# Reading a nanobody interface on a Chitinophaga TPR protein

The starting design is a 119-residue nanobody set against the helices and adjoining loops of a TPR repeat-containing protein from Chitinophaga. All structures and binding effects here are computed, not measured, and may be mistaken.

Target: MLNMVLELSPNDGVAYNNRGYVKYKKNDLKEALKDIERAIKYYPANSYAFRNRALIYFAMKQPDKACVDLQRAIQLGFTPMYGNEVQELLEKHCLLNGTH

Starting nanobody: QVQLVESGGGLVQAGGSLRLSCTASGRTSDIFTVAWFRQAPGKEREFLATVWWSSGSAYYMDSVKGRFTISRDKGKNTVYLQMDSLKPEDTAVYYCTALVFSSRIYSYWGQGTQVTVSS

The predicted pose of the binder on its target:
Amino acid sequence: MLNMVLELSPNDGVAYNNRGYVKYKKNDLKEALKDIERAIKYYPANSYAFRNRALIYFAMKQPDKACVDLQRAIQLGFTPMYGNEVQELLEKHCLLNGTH
Amino acid sequence: QVQLVESGGGLVQAGGSLRLSCTASGRTSDIFTVAWFRQAPGKEREFLATVWWSSGSAYYMDSVKGRFTISRDKGKNTVYLQMDSLKPEDTAVYYCTALVFSSRIYSYWGQGTQVTVSS
Repeated sequence: MLNMVLELSPNDGVAYNNRGYVKYKKNDLKEALKDIERAIKYYPANSYAFRNRALIYFAMKQPDKACVDLQRAIQLGFTPMYGNEVQELLEKHCLLNGTH
Repeated sequence: QVQLVESGGGLVQAGGSLRLSCTASGRTSDIFTVAWFRQAPGKEREFLATVWWSSGSAYYMDSVKGRFTISRDKGKNTVYLQMDSLKPEDTAVYYCTALVFSSRIYSYWGQGTQVTVSS
């Protein structure tokens, strides 16, 4: 009998990412963060999940963490896949990060 | 137009150290951040650390905090990753990546350098 080894899959990560975003839109920020962190665990290269976590961190007033996540999203290929939103957020909120 | 070249990879015993370099050429005056990622066989790319070019401020993932140090030398257009207390699980290809802001943000990647940590 072959034992099934359950692997984390991108589809599981997509589901958690989507639920986390819905919770974010409902301002349920702590539960949104839990879902997004789970999404990242299942699909660590998901650029959109880092965009979502950045939005959550902005709403939680943690802009330094948000800016790191936006950097991760763009370097994971967000812009060619989804357009300029992460690029624009970096330009608006993060250019002065680390200048102190 | 920024080109990045990593160097300093190699074979090292567990517990040892290596220093990786990432040298930028081209239009380097607009570099915003430089980061290190790694990719082990069969795994996704893993973010490790970033440094802001202007200030030198750095951010680290918990998995490498205290063991790895990212720094930059603006005069040499070079970013370093000092890796201490190396473990076999640090075996990977290490990539540097830069964000450059001119009219908009552009992302550039190096070709990678292999680090192999033997037990």

Numbering runs sequentially along each chain, without an antibody scheme. The nanobody's CDR3 lays Leu99 against target Gln71, Ile74 and Gln75, with Phe101, Arg104 and Ile105 along the target's Gln87 to Leu95 stretch. CDR1 and CDR2 reach target Val68, Gln71, Cys94, Leu95 and Asn97, while framework residues meet target Ala45, Val68, Arg72 and Gln75.

Mutations are always in the nanobody, and each mutant is compared with its parent, the best design so far.

## 1. Ser54→Asp and Ser107→Ala

Problem: Where does this mutant stand relative to the parent in binding the target?

Solution: Far behind, by prediction, with no reliable pose. Neither Ser54 in CDR2 nor Ser107 in CDR3 has a steady target contact, so the contacts leave this unexplained.

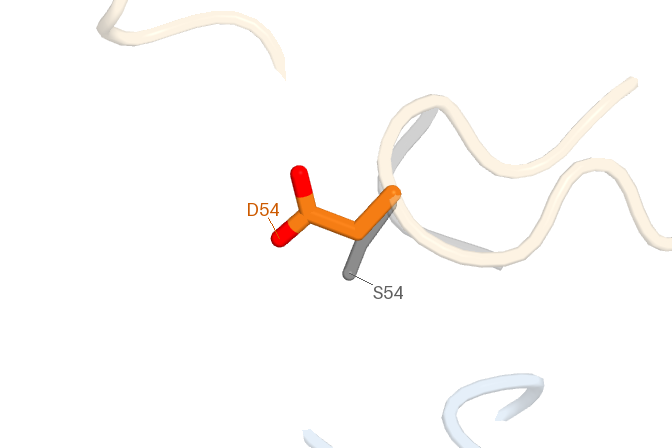
Ser54→Asp on the parent's pose, with the old side chain gray, the new one orange, and no target residue (blue in these close-ups) near enough to draw. Only one of the repeated predictions is pictured each time, with dashes for its possible hydrogen bonds; some don't hold up in repeat predictions, and the text doesn't count them.

## 2. Ser55→Tyr and Ile105→Gln

Problem: Would these mutations disrupt binding?

Solution: Yes, severely, in the prediction, and placement becomes uncertain. Ser55 in CDR2 only grazes target Gly98 and Thr99, but Ile105 nestles against target Ile74, Leu90 and Glu91. Polar glutamine may suit that largely greasy patch poorly, or tyrosine may crowd the loop.

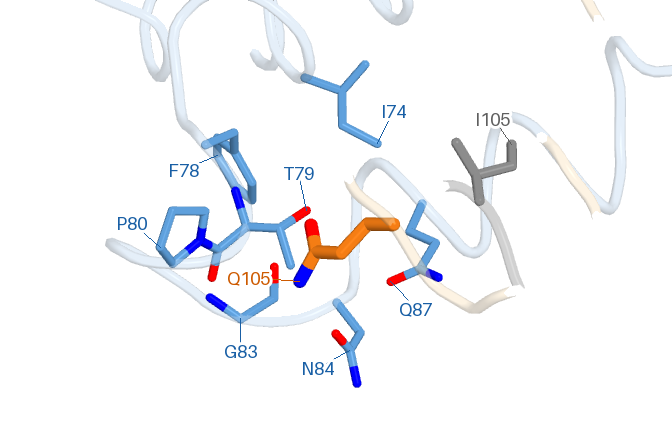
Ile105→Gln on the parent's pose, near target Ile74, Asn84 and Gln87.

## 3. Ser57→Ile and Arg104→Leu

Problem: Is this mutant predicted to bind more weakly than the parent, or more strongly?

Solution: Much more weakly, by prediction, with no dependable pose. Ser57 in CDR2 brushes target Gly98, and Arg104 lies against target Gln87. Leucine gives up reach and positive charge near acidic residues, a plausible cost.

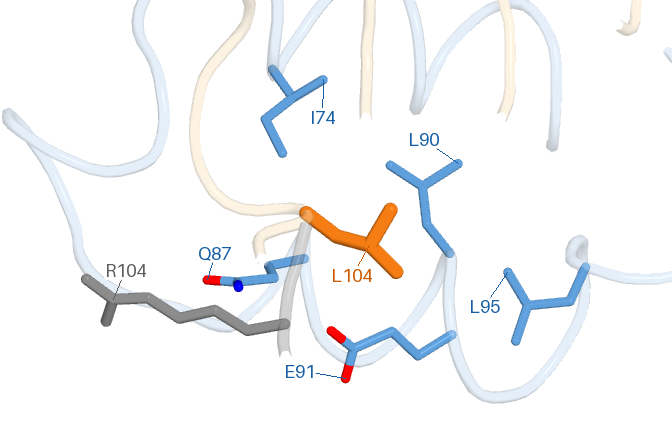
Arg104→Leu on the parent's pose, near target Gln87, Leu90 and Glu91.

## 4. Phe32→His and Ser55→Asn

Problem: Is there any binding benefit here?

Solution: None. The pair is a large predicted liability and yields no trustworthy pose. Phe32 in CDR1 covers target Cys94 and Leu95, nonpolar partners that histidine may suit less well. Asparagine also enlarges position 55, so either could be responsible.

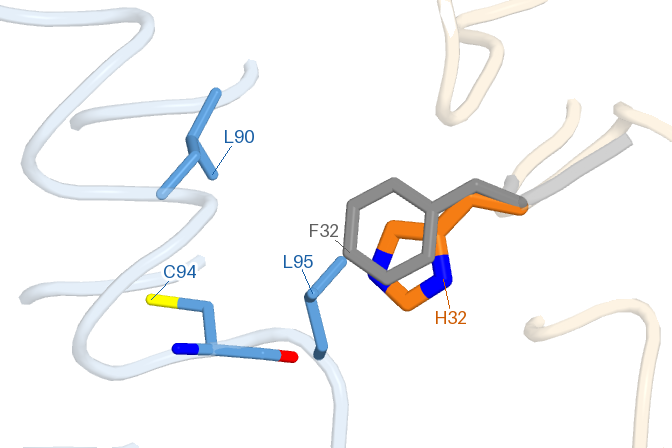
Phe32→His on the parent's pose, beside target Leu90, Cys94 and Leu95.

## 5. Trp52→Asn and Ser55→His

Problem: How does this mutant compare with the parent?

Solution: It is predicted to trail badly, without a settled pose. Trp52 in CDR2 rests on target Asn97. Asparagine offers much less surface, while histidine adds bulk near target Gly98, and both could spoil the fit.

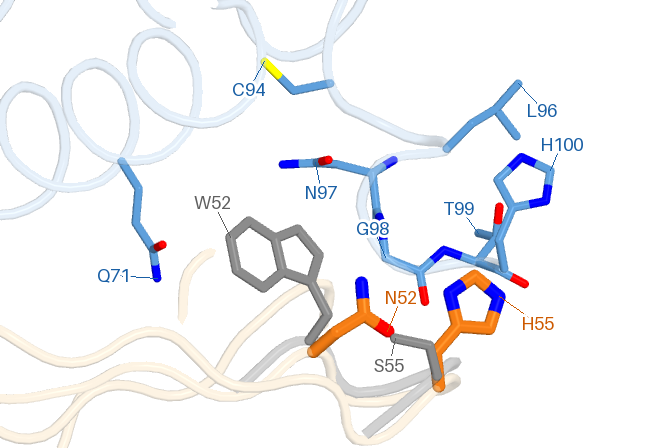
Trp52→Asn and Ser55→His on the parent's pose, near target Gln71, Asn97 and Gly98.

## 6. Ser103→Gly and Tyr106→Arg

Problem: Would these CDR3 mutations disrupt binding?

Solution: No, they enhance predicted binding, and this mutant becomes the parent. Neither original residue holds a steady contact. Gly103 now just brushes target Glu91, and Arg106 finds no regular partner. Loop flexibility or added positive charge might help, but the contacts do not explain the gain.

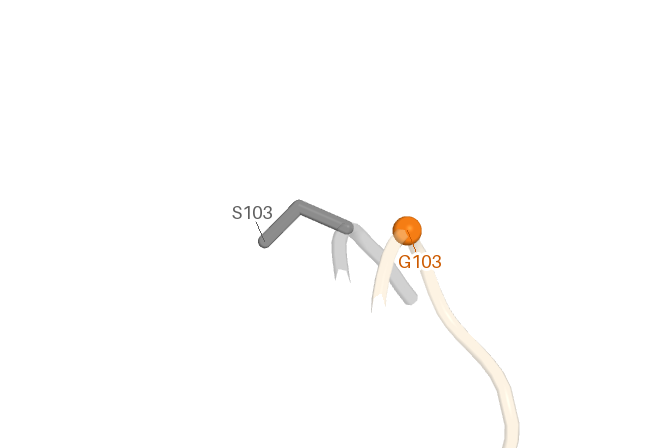
Ser103→Gly, with no target residue near enough to draw.

## 7. Ser54→Glu and Ile105→Thr

Problem: Is weaker or stronger binding expected?

Solution: Far weaker, and no convincing pose emerges. Ser54 only grazes target Asn97. Ile105 hydrogen-bonds through its backbone to target Gln87 and Glu91 and presses on Leu90 and Glu91. Threonine keeps the branching but loses nonpolar surface, which may loosen this anchor.

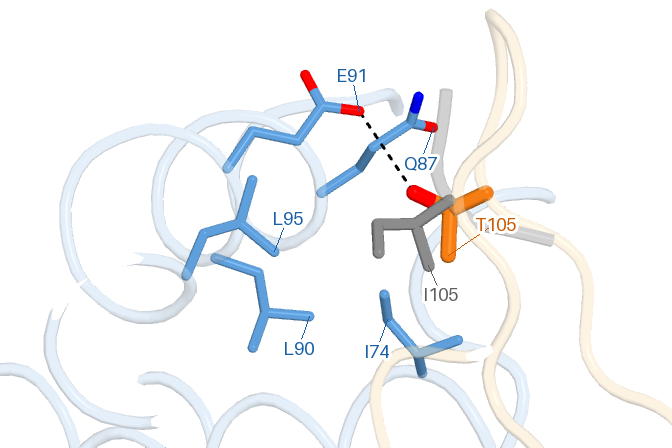
Ile105→Thr near target Gln87, Leu90 and Glu91.

## 8. Ala98→Tyr and Phe101→Trp

Problem: Does binding gain anything from these larger rings?

Solution: No, the predicted cost is large. CDR3 position 98 lacks steady contacts before and after. Phe101 touches target Glu91 and Leu95, whereas Trp101 keeps only Glu91. Nanobody Phe32 picks up target Leu90, but that apparently cannot offset the lost nonpolar contact or any strain from Tyr98.

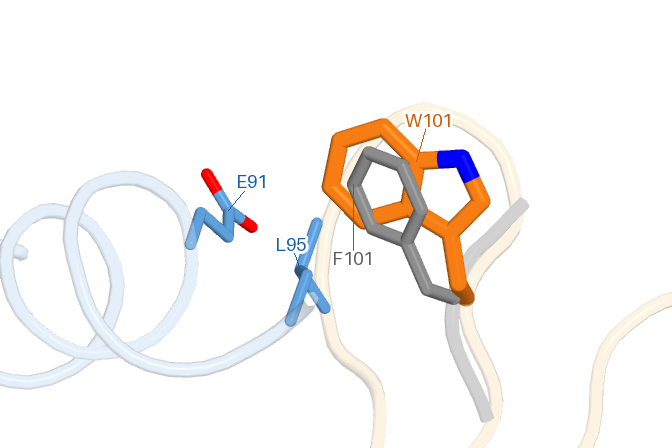
Phe101→Trp beside target Glu91 and Leu95.

## 9. Arg104→Thr and Ile105→Leu

Problem: Where does this mutant stand against the parent?

Solution: Far behind in predicted binding, with its placement unresolved. Threonine shortens the side chain lying on target Gln87. Leucine stays hydrophobic but branches differently beside target Leu90 and Glu91, so shape may matter too, though the effects cannot be separated.

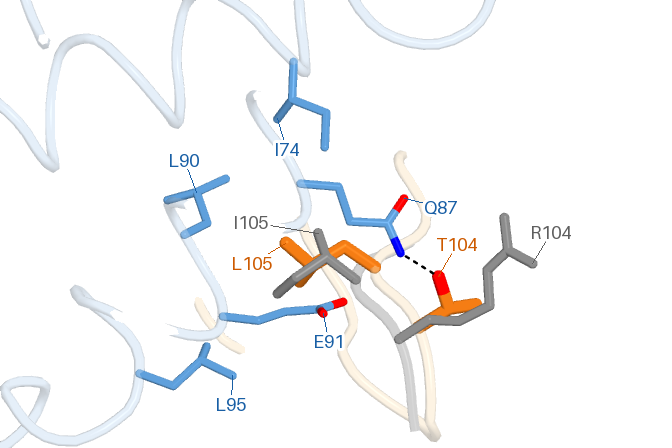
Arg104→Thr and Ile105→Leu near target Gln87, Leu90 and Glu91.

## 10. Phe101→His and Ser107→Arg

Problem: Would this pair disturb binding?

Solution: Yes, the modelled disruption is severe, leaving no reliable pose. Histidine makes the ring against target Glu91 and Leu95 smaller and more polar. Arginine may also be too bulky for position 107, where serine has no steady partner.

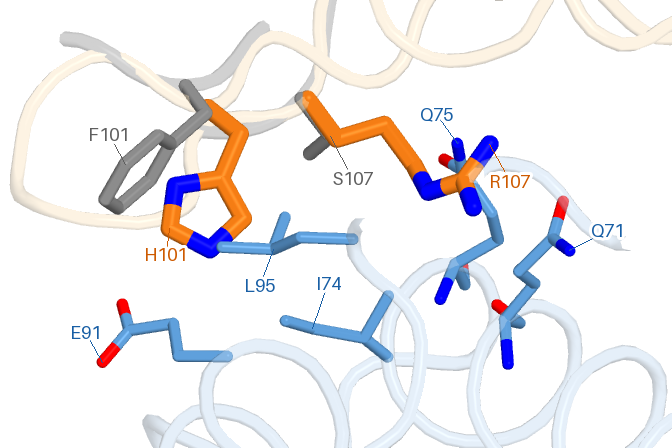
Phe101→His and Ser107→Arg on the parent's pose, near target Ile74, Gln75, Glu91 and Leu95.

## 11. Trp52→Tyr and Ser107→Ala

Problem: Is this mutant expected to bind more weakly or more strongly?

Solution: More strongly, in the prediction, and it becomes the parent. Trp52 touches target Val68 and Asn97. Tyr52 trades Val68 for Gly98, keeps Asn97 and hydrogen-bonds to target Gln71, suggesting that a ring with a hydroxyl suits this spot. Ala107 lightly touches target Ile74.

Elsewhere, nanobody Phe32 gains target Gln71 and Phe37 gains target Leu76, while Thr97 loses its hydrogen bond to target Gln75. Ser107→Ala also appears in mutant 1, which casts suspicion on Asp54 there, although the parents differ.

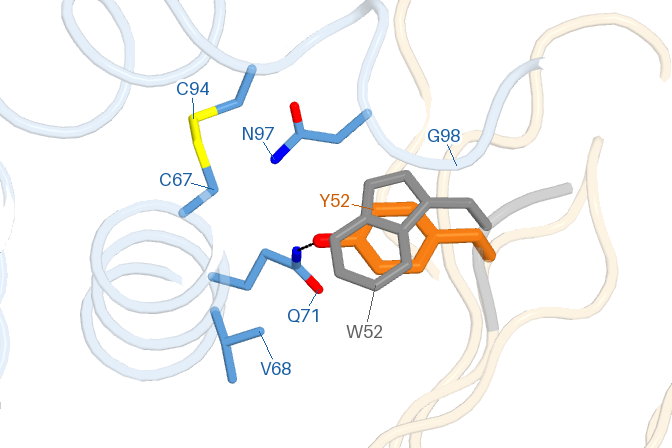
Trp52→Tyr among target Val68, Gln71, Asn97 and Gly98.

## 12. Phe32→Leu and Phe101→Leu

Problem: Is there any benefit to binding?

Solution: None, and the predicted harm is large. Leu32 touches target Leu96 in place of Gln71, Cys94 and Leu95. Leu101 loses target Glu91 and Leu95, and nanobody Tyr52 slips off target Asn97. Hydrophobicity alone seems insufficient without the broad rings.

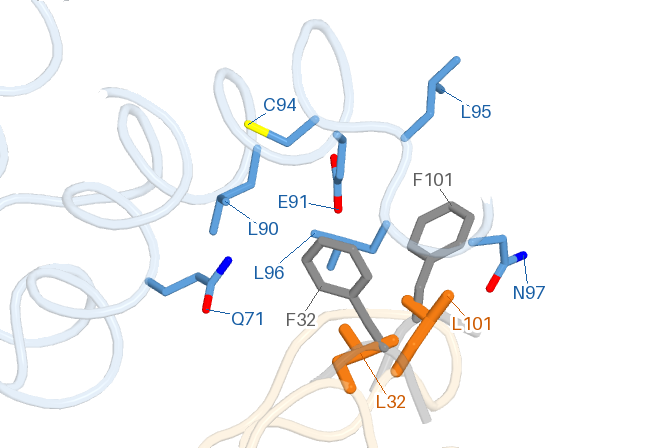
Phe32→Leu and Phe101→Leu near target Glu91, Cys94, Leu95 and Leu96.

## 13. Phe101→Leu and Arg104→Thr

Problem: How does this mutant rank beside the parent?

Solution: Far lower in predicted binding. Leu101 keeps target Leu95 but loses Glu91. In this parent, Arg104 lies on target Gln87 and forms a salt bridge with Glu91, whereas Thr104 merely grazes Gln87. Nanobody Ile105 gains contact with target Ile74 and Gln87 but loses its backbone bond to Glu91, and Phe32 leaves target Cys94. The weakened hold on Glu91 is a likely cause.

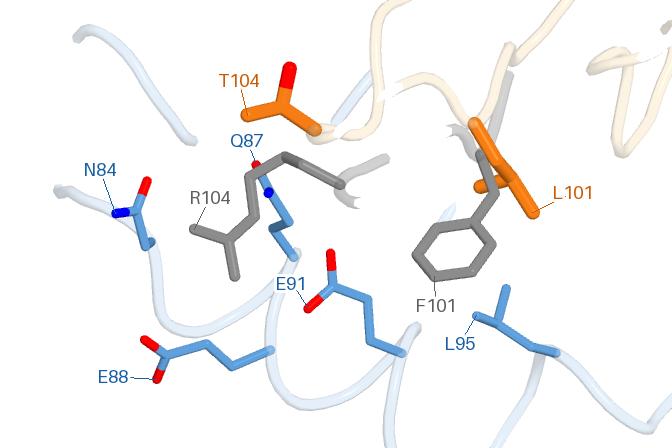
Phe101→Leu and Arg104→Thr near target Gln87, Glu91 and Leu95.

## 14. Thr50→Tyr and Ser54→Gln

Problem: Would these CDR2 mutations disrupt binding?

Solution: Yes, greatly, by prediction. Thr50 only skims target Gln71, while Tyr50 rests against both Val68 and Gln71. Gln54 loses serine's light touch on target Gly98 and Thr99. The contacts hardly explain so large a drop, and added contact is no guarantee of gain.

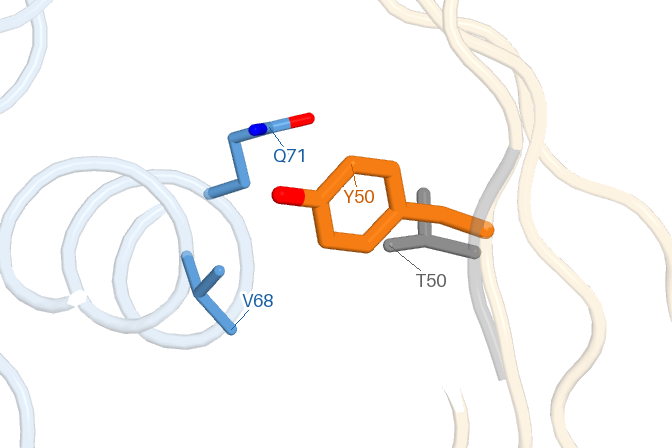
Thr50→Tyr beside target Val68 and Gln71.

## 15. Tyr52→Asn and Ser54→Arg

Problem: Is binding likely to weaken or strengthen?

Solution: It is expected to weaken sharply. Asn52 loses tyrosine's hydrogen bond to target Gln71 and its contact with Asn97, only brushing Gly98, probably because it is too short. Arg54 grazes target Asn97 instead of Gly98 and Thr99. Nanobody Thr97 regains its bond to target Gln75, but Phe32 loses target Gln71.

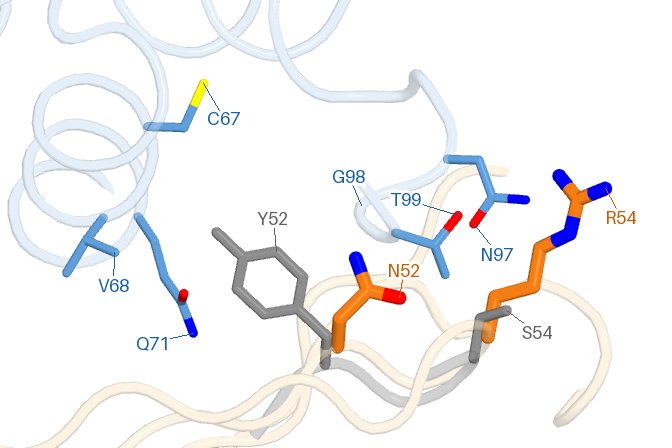
Tyr52→Asn and Ser54→Arg near target Gln71, Asn97 and Gly98.

## 16. Leu99→Thr and Phe101→Pro

Problem: Does binding benefit from this pair?

Solution: No, it is a heavy predicted liability, with no credible pose. Threonine shrinks the side chain spanning target Gln71, Ile74 and Gln75. Proline removes the aromatic ring from target Glu91 and Leu95 and may distort CDR3.

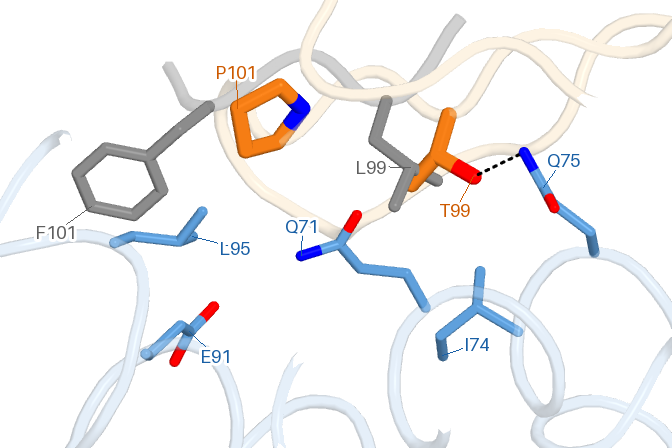
Leu99→Thr and Phe101→Pro near target Gln71, Ile74, Gln75, Glu91 and Leu95.

## 17. Ser55→Asp and Tyr59→Gly

Problem: Where does this mutant stand relative to the parent?

Solution: Behind it, by prediction. Ser55 now sits against target Gly98, hydrogen-bonding to its backbone through both main chain and side chain. Asp55 holds no steady contact, perhaps fitting that close approach poorly. Gly59 gives up tyrosine's contact with target Val68, and nanobody Tyr52 loses target Asn97.

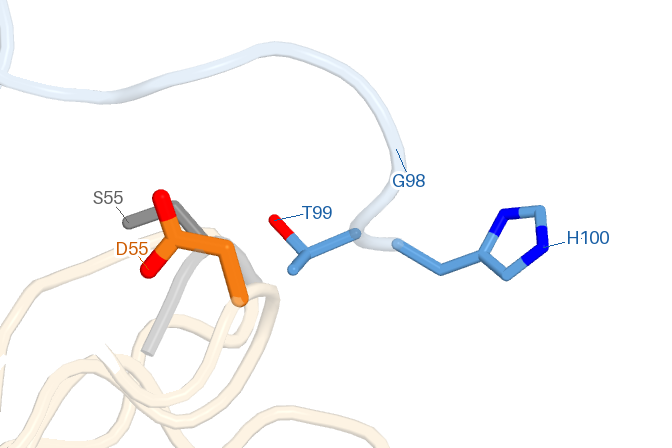
Ser55→Asp near target Gly98, Thr99 and His100.

## What this target wants

The best design is mutant 11, carrying Trp52→Tyr, Ser103→Gly, Tyr106→Arg and Ser107→Ala. It is predicted to bind far better than the start, with moderate confidence in the interface.

Final nanobody: QVQLVESGGGLVQAGGSLRLSCTASGRTSDIFTVAWFRQAPGKEREFLATVYWSSGSAYYMDSVKGRFTISRDKGKNTVYLQMDSLKPEDTAVYYCTALVFSGRIRAYWGQGTQVTVSS

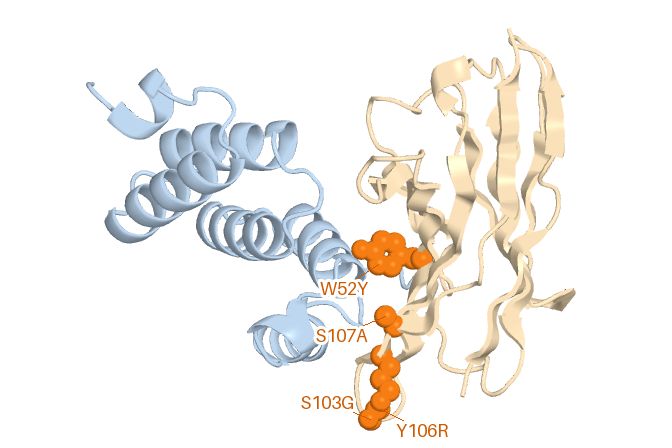
The final complex, with the target pale blue, the nanobody pale orange and the changed side chains as orange spheres.

Because mutations come in pairs, single-position preferences are inferences. The predictions favor phenylalanine at nanobody positions 32 and 101 around target Leu95, with Arg104 and Ile105 holding target Glu91 and Gln87 through a salt bridge, backbone bonds and close packing. They favor nonpolar Leu99 across target Gln71, Ile74 and Gln75, tyrosine at 52 to reach target Gln71, and Tyr59 against target Val68. Small serines at 54 and 55 appear to suit the target loop around Gly98, and Gly103, Arg106 and Ala107 accompany the gains. Framework Phe37, Glu44, Phe47 and Trp109 add contacts but remain untested.

The same predictions argue against enlarging positions 54 and 55, shrinking position 52 to asparagine, removing the charge at 104, or replacing Phe32, Phe101 or Ile105, even with similar hydrophobic residues.